Researcher: The target is a stress responsive A/B barrel domain-containing protein from Verticillium, possibly just one domain of it.

Target sequence: MTINRITLFKIAKDEDRATLLGFYKTMQQTALKDGKPYILGVKAGVAAPNPRDQGYTVAVQSTFASTEDMAFYDNECAGHAKLKAFVKTVHEGAMMVYFENALE

Starting antibody Fv: VH: QVQLQQSGPEVVKPGASVKMSCKASGYTLEFHEMHWVRQKPGQGLDWIGYIFSFNGKIDYDEKFKGKATLTSDTSTSTAYMELSSLRSEDTAVYYCAREEDHDFPSDGLAYWGQGTLVTVSS VL: DIVMTQSPDSLAVSLGERVTMNCKSSQSLRSSGSGDNNLAWYQQKPGQSPKLLIYWASYRHSGVPDRFSGSGSGTDFTLTISSVQAEDVAVYYCQQQYSGATFGGGTKLEIK

This is the structural model for those sequences.
Amino acid sequence: MTINRITLFKIAKDEDRATLLGFYKTMQQTALKDGKPYILGVKAGVAAPNPRDQGYTVAVQSTFASTEDMAFYDNECAGHAKLKAFVKTVHEGAMMVYFENALE
Amino acid sequence: QVQLQQSGPEVVKPGASVKMSCKASGYTLEFHEMHWVRQKPGQGLDWIGYIFSFNGKIDYDEKFKGKATLTSDTSTSTAYMELSSLRSEDTAVYYCAREEDHDFPSDGLAYWGQGTLVTVSS
Amino acid sequence: DIVMTQSPDSLAVSLGERVTMNCKSSQSLRSSGSGDNNLAWYQQKPGQSPKLLIYWASYRHSGVPDRFSGSGSGTDFTLTISSVQAEDVAVYYCQQQYSGATFGGGTKLEIK
Repeated sequence: MTINRITLFKIAKDEDRATLLGFYKTMQQTALKDGKPYILGVKAGVAAPNPRDQGYTVAVQSTFASTEDMAFYDNECAGHAKLKAFVKTVHEGAMMVYFENALE
Repeated sequence: QVQLQQSGPEVVKPGASVKMSCKASGYTLEFHEMHWVRQKPGQGLDWIGYIFSFNGKIDYDEKFKGKATLTSDTSTSTAYMELSSLRSEDTAVYYCAREEDHDFPSDGLAYWGQGTLVTVSS
Repeated sequence: DIVMTQSPDSLAVSLGERVTMNCKSSQSLRSSGSGDNNLAWYQQKPGQSPKLLIYWASYRHSGVPDRFSGSGSGTDFTLTISSVQAEDVAVYYCQQQYSGATFGGGTKLEIK
């Protein structure tokens, strides 16, 4: 069952948002599990400002083949670990939800 | 699998210095904070500080400034702590610990070394 | 300079009993932005390294039995063991990570 993941970040500076997007730009191709790409999709962008954004400035959509692959992404993936190390330095909140598509 | 292997016990005389190591495996040392914690015999846990090799940030609890020095060598995946001017009250087990970075920013200290016993006796 | 105070210093209970222990901080640990409480709980069994049980006041770390739960916010926090097992004999520590990372003095749990 495909796992859909939504991640939101509060990143204040333009340059930091660009750096974060740079990590996501190559994530799907360069993140490997057992020597093979495993992330099914990654889309990310700067959030358009609006009254309901609650301060979130970057949004990410990612997809995985299973919860096992998502657990690898969070706990073992070197590319994701480097991305998270960067996020730690820019002093923003984050949130994440994941789900299986209930509409099909 | 994340593992932290600490160097063996040390017996030293007052006034000496000791440098201990914490070898990390199963992850990239550079991308995670390494914390150090003291536990004196029969007492609780004392946070010493951390080093974040990614940006070179080091933070110490006030009572360990000038006493402890944290360094790392990312090429050997090893964190180090040096304790200077040792006194008998510095006799303790010293732990390294890595934070858990589940989802988004740091949680608690999820991975611990086995501890290094330092005994200061004359 | 956040002071963490745990109570009681020790307690003894029968197997299967519900146990609560408390942790107080000298100032709020609640993040103004996220609302999360920067508090963790640890278990240390005799002769062993500490083990993370609870983070952000109420979230169980992976692999921790569901009889362990955390609650509270701001300055007052509680660790609960719903039905104490023999292997739960340990000292339990709270830790704040709001500013620095200070530990409480610990609560020793024994089986009577």

Where is the site?

Modeller: Mainly along the helical stretch from Asp74 to Thr89, with a strand nearby. Binder residues carry H: or L: for the heavy or light chain, target residues have no prefix, and numbering is sequential along each chain. All structures and outcomes here are computed predictions, unconfirmed by experiment.

Researcher: The starting design is the current lead. How does a candidate with H:F31Y in CDR-H1 and H:F54Y in CDR-H2 compare?

Modeller: It scores below the lead. H:Tyr31 still lies against Ala81, Lys82 and Ala85, and H:Tyr54 against Ala85, Phe86 and Thr89. These unchanged contacts don't explain the drop.

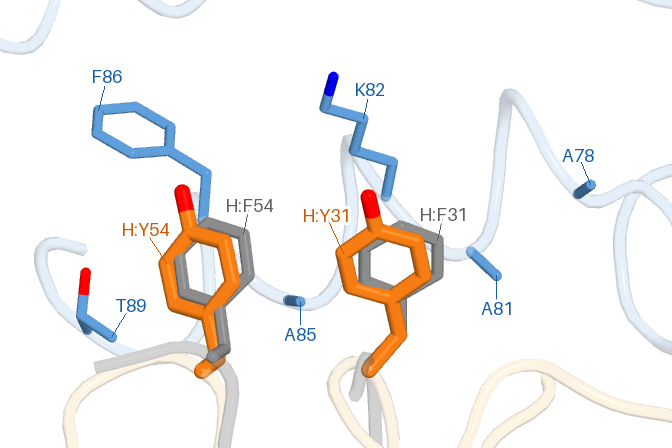
H:F31Y and H:F54Y near Ala81, Ala85 and Phe86, with old side chains gray, new ones orange and target residues blue. Here and below, any dashes link polar atoms that lie close in one sampled model; the text follows the consensus of the predictions, so the two can differ.

Researcher: What about H:F52G with H:D101P, in CDR-H2 and CDR-H3?

Modeller: That scores far below the lead, and no reliable pose emerges. Glycine removes a ring resting on Ala85 and Lys88. Proline stiffens the loop where H:Asp101 makes a backbone hydrogen bond to Lys84. Either could be responsible.

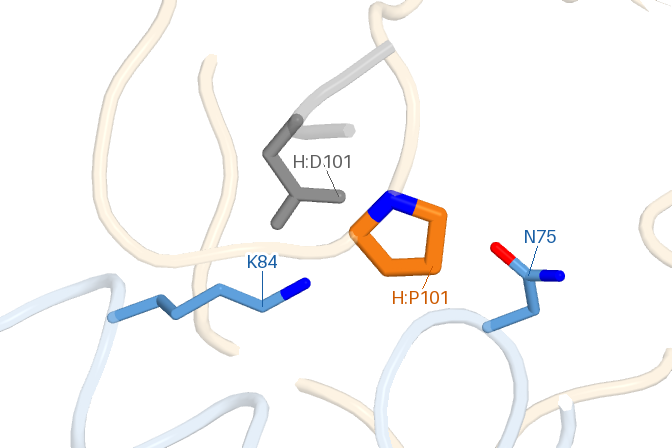
H:D101P laid onto the earlier pose, beside Asn75 and Lys84.

Researcher: And H:N55D with H:P105R?

Modeller: They score about level with the lead, which stays. H:Asp55 turns a glancing contact with Thr89 into packing, while H:Arg105, like the proline, finds no lasting partner. H:Phe104 gains a backbone hydrogen bond to His91, but H:Asp101 loses its bond to Lys84, perhaps an even trade.

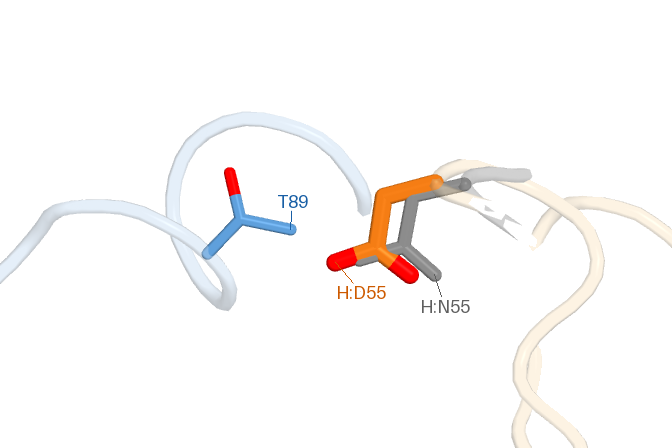
H:N55D beside Thr89.

Researcher: Suppose we combine H:F31D, H:E33D and H:E99K.

Modeller: This is expected to hurt badly, and the binder's placement becomes uncertain. H:Glu99 forms a salt bridge with Lys88, so lysine there would plausibly repel it. The candidate also replaces the ring over Ala81 and Ala85 with a charge and shortens the acid near Lys88, so the blame can't be assigned.

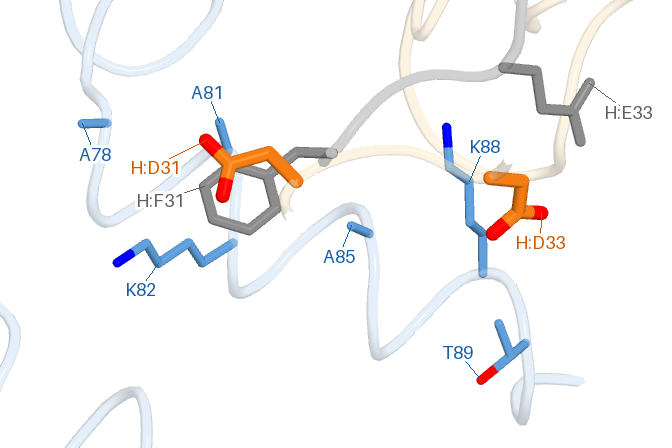
H:F31D and H:E33D near Ala81, Ala85 and Lys88.

Researcher: How do H:F31A and H:D103N fare?

Modeller: Far below the lead. H:Ala31 reaches Ala81 but loses Lys82 and Ala85. H:Asn103 removes a negative charge close to Asp74 and only brushes Met96. Easing that repulsion ought to be favorable, so I suspect the missing ring, though the substitutions come together.

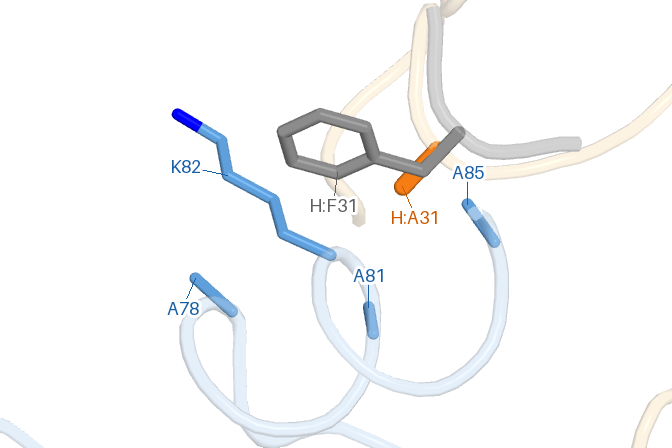
H:F31A near Ala81, Lys82 and Ala85.

Researcher: What happens with H:H32I and H:F104M?

Modeller: The pair is expected to hurt. H:Ile32 gives up the histidine's light touch on Ala81, and H:Met104 meets Val87 where the phenylalanine met Ala94. A flexible chain may fill that largely nonpolar spot less well than a ring.

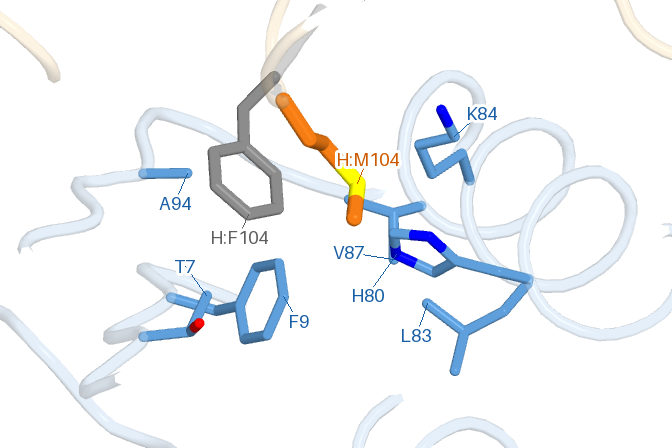
H:F104M near Phe9, Val87 and Ala94.

Researcher: And H:F31Y together with H:F104Y?

Modeller: Essentially a tie, so the lead stands. H:Tyr31 keeps the same neighbors. H:Tyr104 retains Ala94, adds Thr7, Phe9, Lys84 and Val87, and hydrogen bonds to His80. These richer contacts bring no clear net gain.

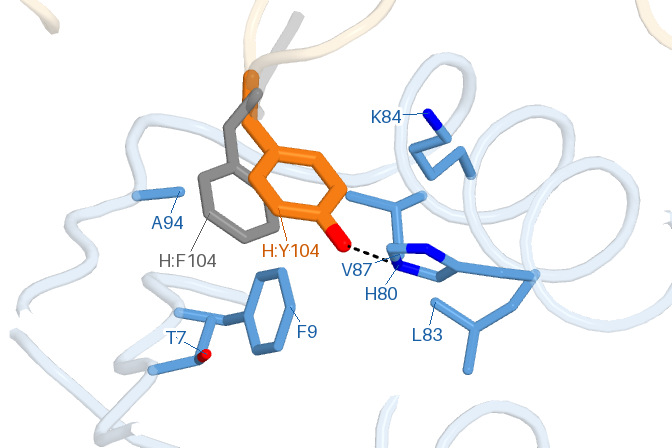
H:F104Y among Thr7, Phe9, His80, Val87 and Ala94.

Researcher: Consider H:F31W, H:H32N and H:D103M.

Modeller: That candidate scores below the lead. Tryptophan covers the same residues as H:Phe31, so its bulk finds no new partner. Neither H:Asn32 nor H:Met103 holds a contact, and removing the charge near Asp74 doesn't rescue the combination.

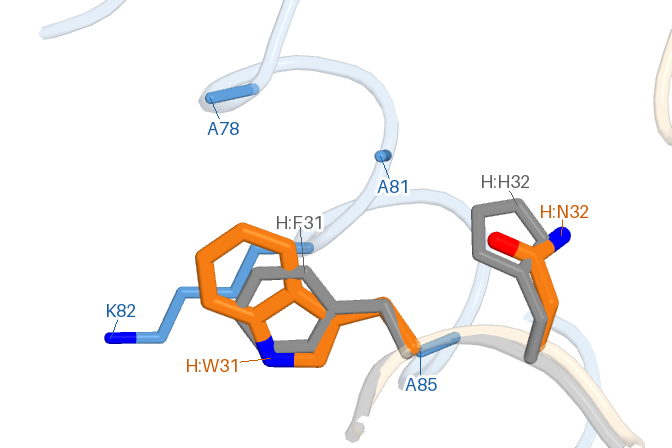
H:F31W and H:H32N near Ala81, Lys82 and Ala85.

Researcher: What if H:F31W comes with H:E33D?

Modeller: It scores far below, without a dependable pose. Tryptophan was compatible with a pose in the previous candidate, and both candidates carrying H:E33D lose theirs. That suggests glutamate's length matters, although H:Glu33 only grazes Lys88 in the lead.

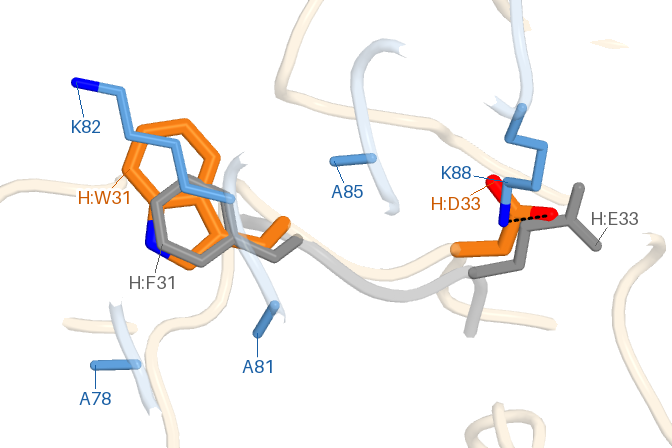
H:F31W and H:E33D near Ala81, Ala85 and Lys88.

Researcher: How about H:F31I plus H:D101Y?

Modeller: These are expected to hurt. H:Ile31 keeps Ala81 and Ala85 but loses Lys82. H:Tyr101 leans against Lys84 without the aspartate's backbone hydrogen bond. Either loss could contribute.

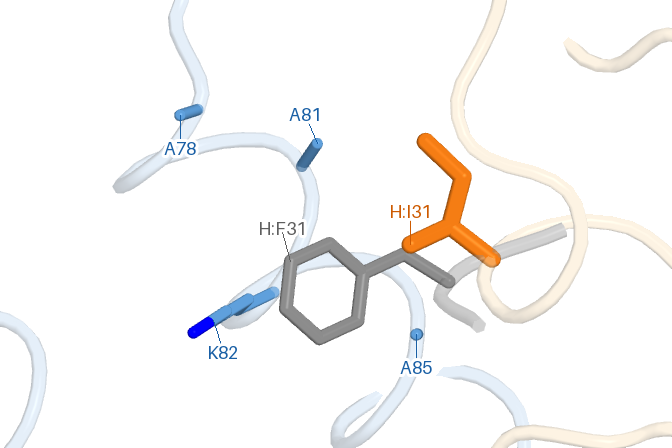
H:F31I near Ala81, Lys82 and Ala85.

Researcher: And H:F31Y with H:F54I?

Modeller: Below the lead, and the pose shifts. H:Tyr31 slides to Glu76, Cys77, Ala78 and Ala81, while H:Ile54 moves to Ala81 and Lys82. H:His32 and H:Arg98 gain hydrogen bonds to Asn75, but H:Phe52 leaves Lys88. Since H:Tyr31 stays put in earlier candidates, the ring at H:54 probably helps fix the binder's position along the helix.

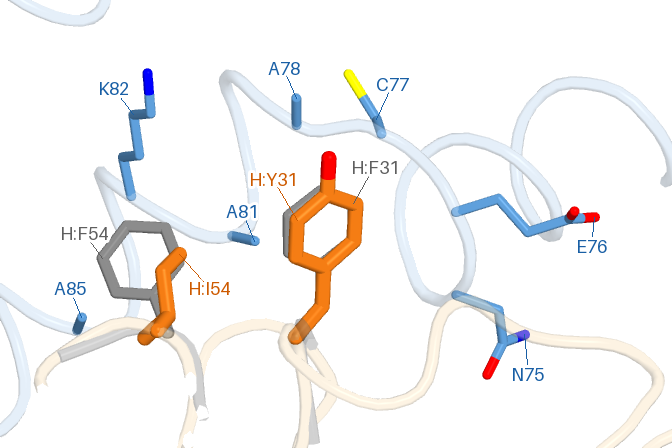
H:F31Y and H:F54I near Glu76, Ala78, Ala81 and Lys82, with the old binder laid onto the new pose.

Researcher: What do H:H32Y, H:H102L and H:P105F do?

Modeller: Together they score above the lead and replace it. H:Tyr32 settles onto Ala81, which histidine only brushed. H:Leu102 goes from a faint touch on Asn75 to resting against Asp74 and Asn75. H:Phe105 reaches His91 and Ala94, where proline had no stable contact, and H:Phe104 gains a backbone hydrogen bond to His91. Burying more surface likely helps, but no single substitution can claim the credit.

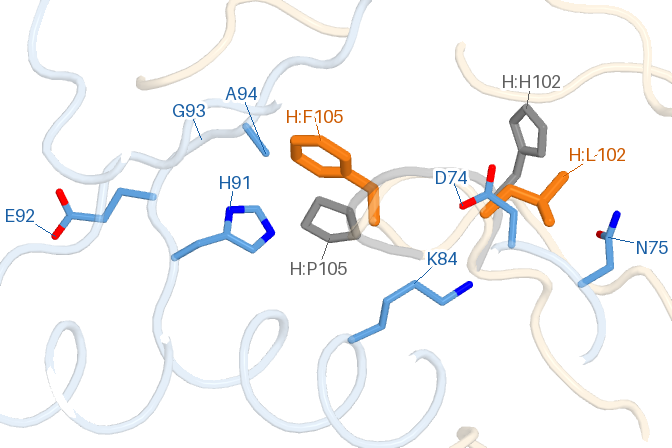
H:H102L and H:P105F near Asp74, Asn75, His91 and Ala94.

Researcher: On this lead, what about H:F31Y and H:F54Y?

Modeller: Now they score about level, and neither is kept. H:Tyr31 preserves its contacts, and H:Tyr54 adds Thr89 to Ala85 and Phe86. The same pair scored below the starting design, so its effect seems to depend on the surrounding residues.

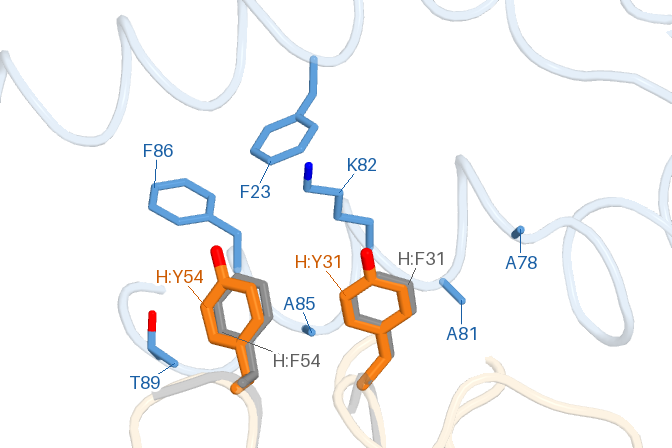
H:F31Y and H:F54Y near Ala81, Ala85, Phe86 and Thr89.

Researcher: And H:F31Y with L:G33K, in CDR-L1?

Modeller: This is expected to help, and it becomes the current lead. H:Tyr31 contacts what the phenylalanine did. L:Lys33 lies against His91 and Glu92, whereas glycine only skimmed Lys10 and Glu92, making it the likelier, though unproven, contributor. Meanwhile H:Asp101 trades its backbone bond to Lys84 for a salt bridge, H:Asp103 sits against Lys84 and near the like-charged Asp74, and H:Leu102 leaves Asp74.

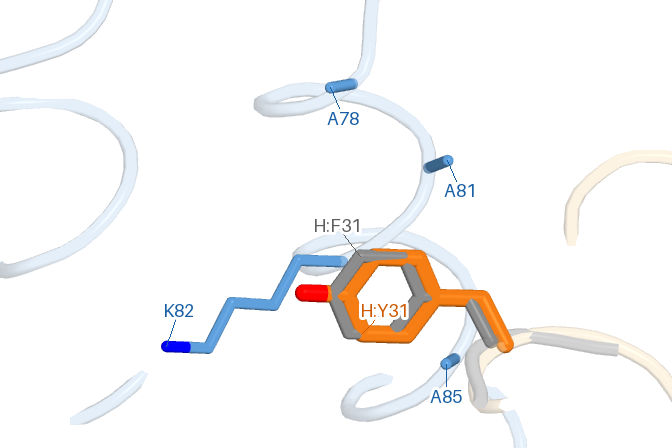
H:F31Y near Ala81, Lys82 and Ala85.

Researcher: How does H:F54Y with H:D101F compare?

Modeller: It scores much the same, so the lead is unchanged. H:Tyr54 keeps its neighbors. H:Phe101 swaps the salt bridge for a backbone hydrogen bond to Lys84 and packing against Lys84 and Lys88. H:Leu102 gains contact with Asn75 and a backbone bond to Lys84, while H:Asp103 loses Lys84 and L:Lys33 loses His91. Gains and losses may cancel.

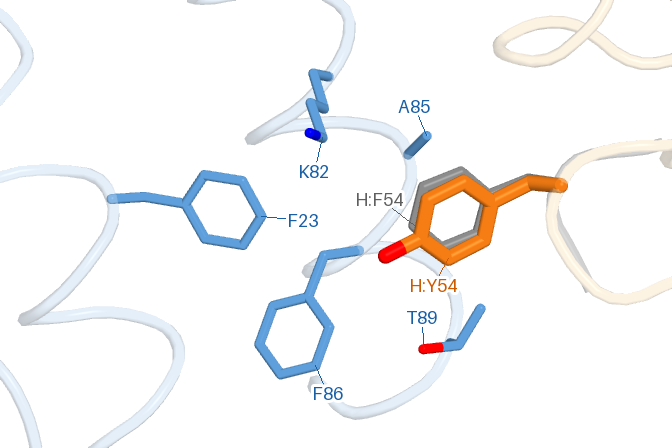
H:F54Y near Ala85, Phe86 and Thr89.

Researcher: What about H:D101N with L:K33I?

Modeller: They score above the lead and are both kept. H:Asn101 replaces the salt bridge with hydrogen bonds to Lys84, involving the backbone on each side. Its amide can donate a hydrogen bond, which a charged aspartate side chain cannot. L:Ile33 retains Glu92 but not His91, suggesting that positive charge is unnecessary there. H:Asp103 moves away from Asp74 and Lys84, and H:Tyr31 loses Ala85. The individual effects can't be separated.

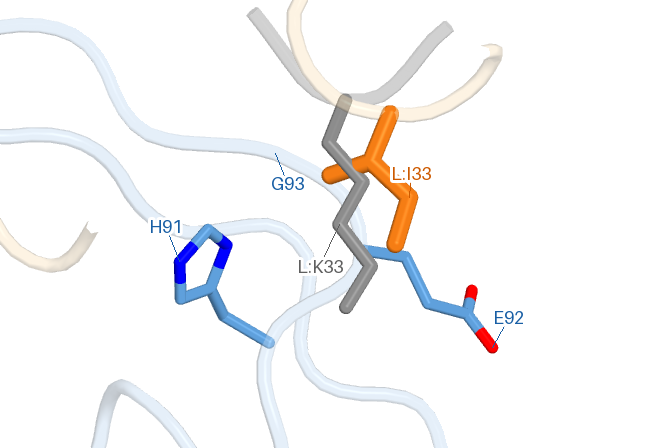
L:K33I beside His91, Glu92 and Gly93.

Researcher: Which design is best overall?

Modeller: That last candidate, which scores far above the start and has a confidently predicted interface. It carries H:F31Y, H:H32Y, H:D101N, H:H102L, H:P105F and L:G33I.

Final sequences: VH: QVQLQQSGPEVVKPGASVKMSCKASGYTLEYYEMHWVRQKPGQGLDWIGYIFSFNGKIDYDEKFKGKATLTSDTSTSTAYMELSSLRSEDTAVYYCAREENLDFFSDGLAYWGQGTLVTVSS VL: DIVMTQSPDSLAVSLGERVTMNCKSSQSLRSSISGDNNLAWYQQKPGQSPKLLIYWASYRHSGVPDRFSGSGSGTDFTLTISSVQAEDVAVYYCQQQYSGATFGGGTKLEIK

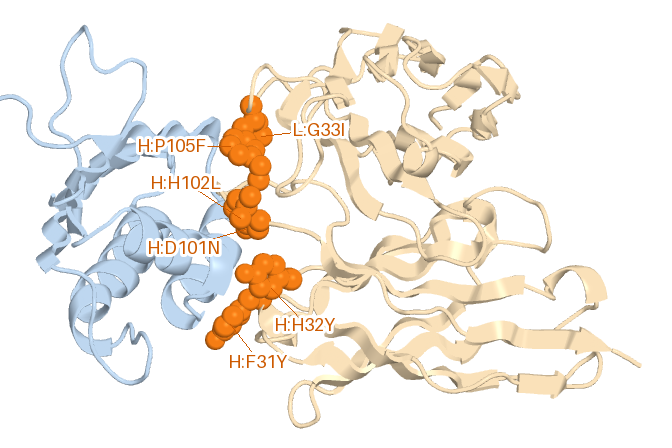
The final complex, with the target pale blue, the binder pale orange and side chains that differ from the start as orange spheres.

Researcher: So what does this target want from a binder?

Modeller: The predictions favor aromatic rings along its alanine-rich helix: H:Tyr31 and H:Tyr32 around Ala81, H:Phe52 over Ala85 and Lys88, and H:Phe54 over Ala85 and Phe86. They favor glutamates at H:33 and H:99, both salt-bridged to Lys88 in the final design, and hydrogen bonds from H:Asn101 to Lys84. Toward the strands, H:Phe104 nestles among Thr7, Phe9, Lys84, Val87 and Ala94, with H:Phe105 on His91 and L:Ile33 against Glu92.

They argue against giving up the rings at H:31, H:52, H:54 or H:104, shortening H:Glu33, reversing the charge of H:Glu99, or putting proline at H:101. Each warning rests on combined substitutions, so none is certain alone.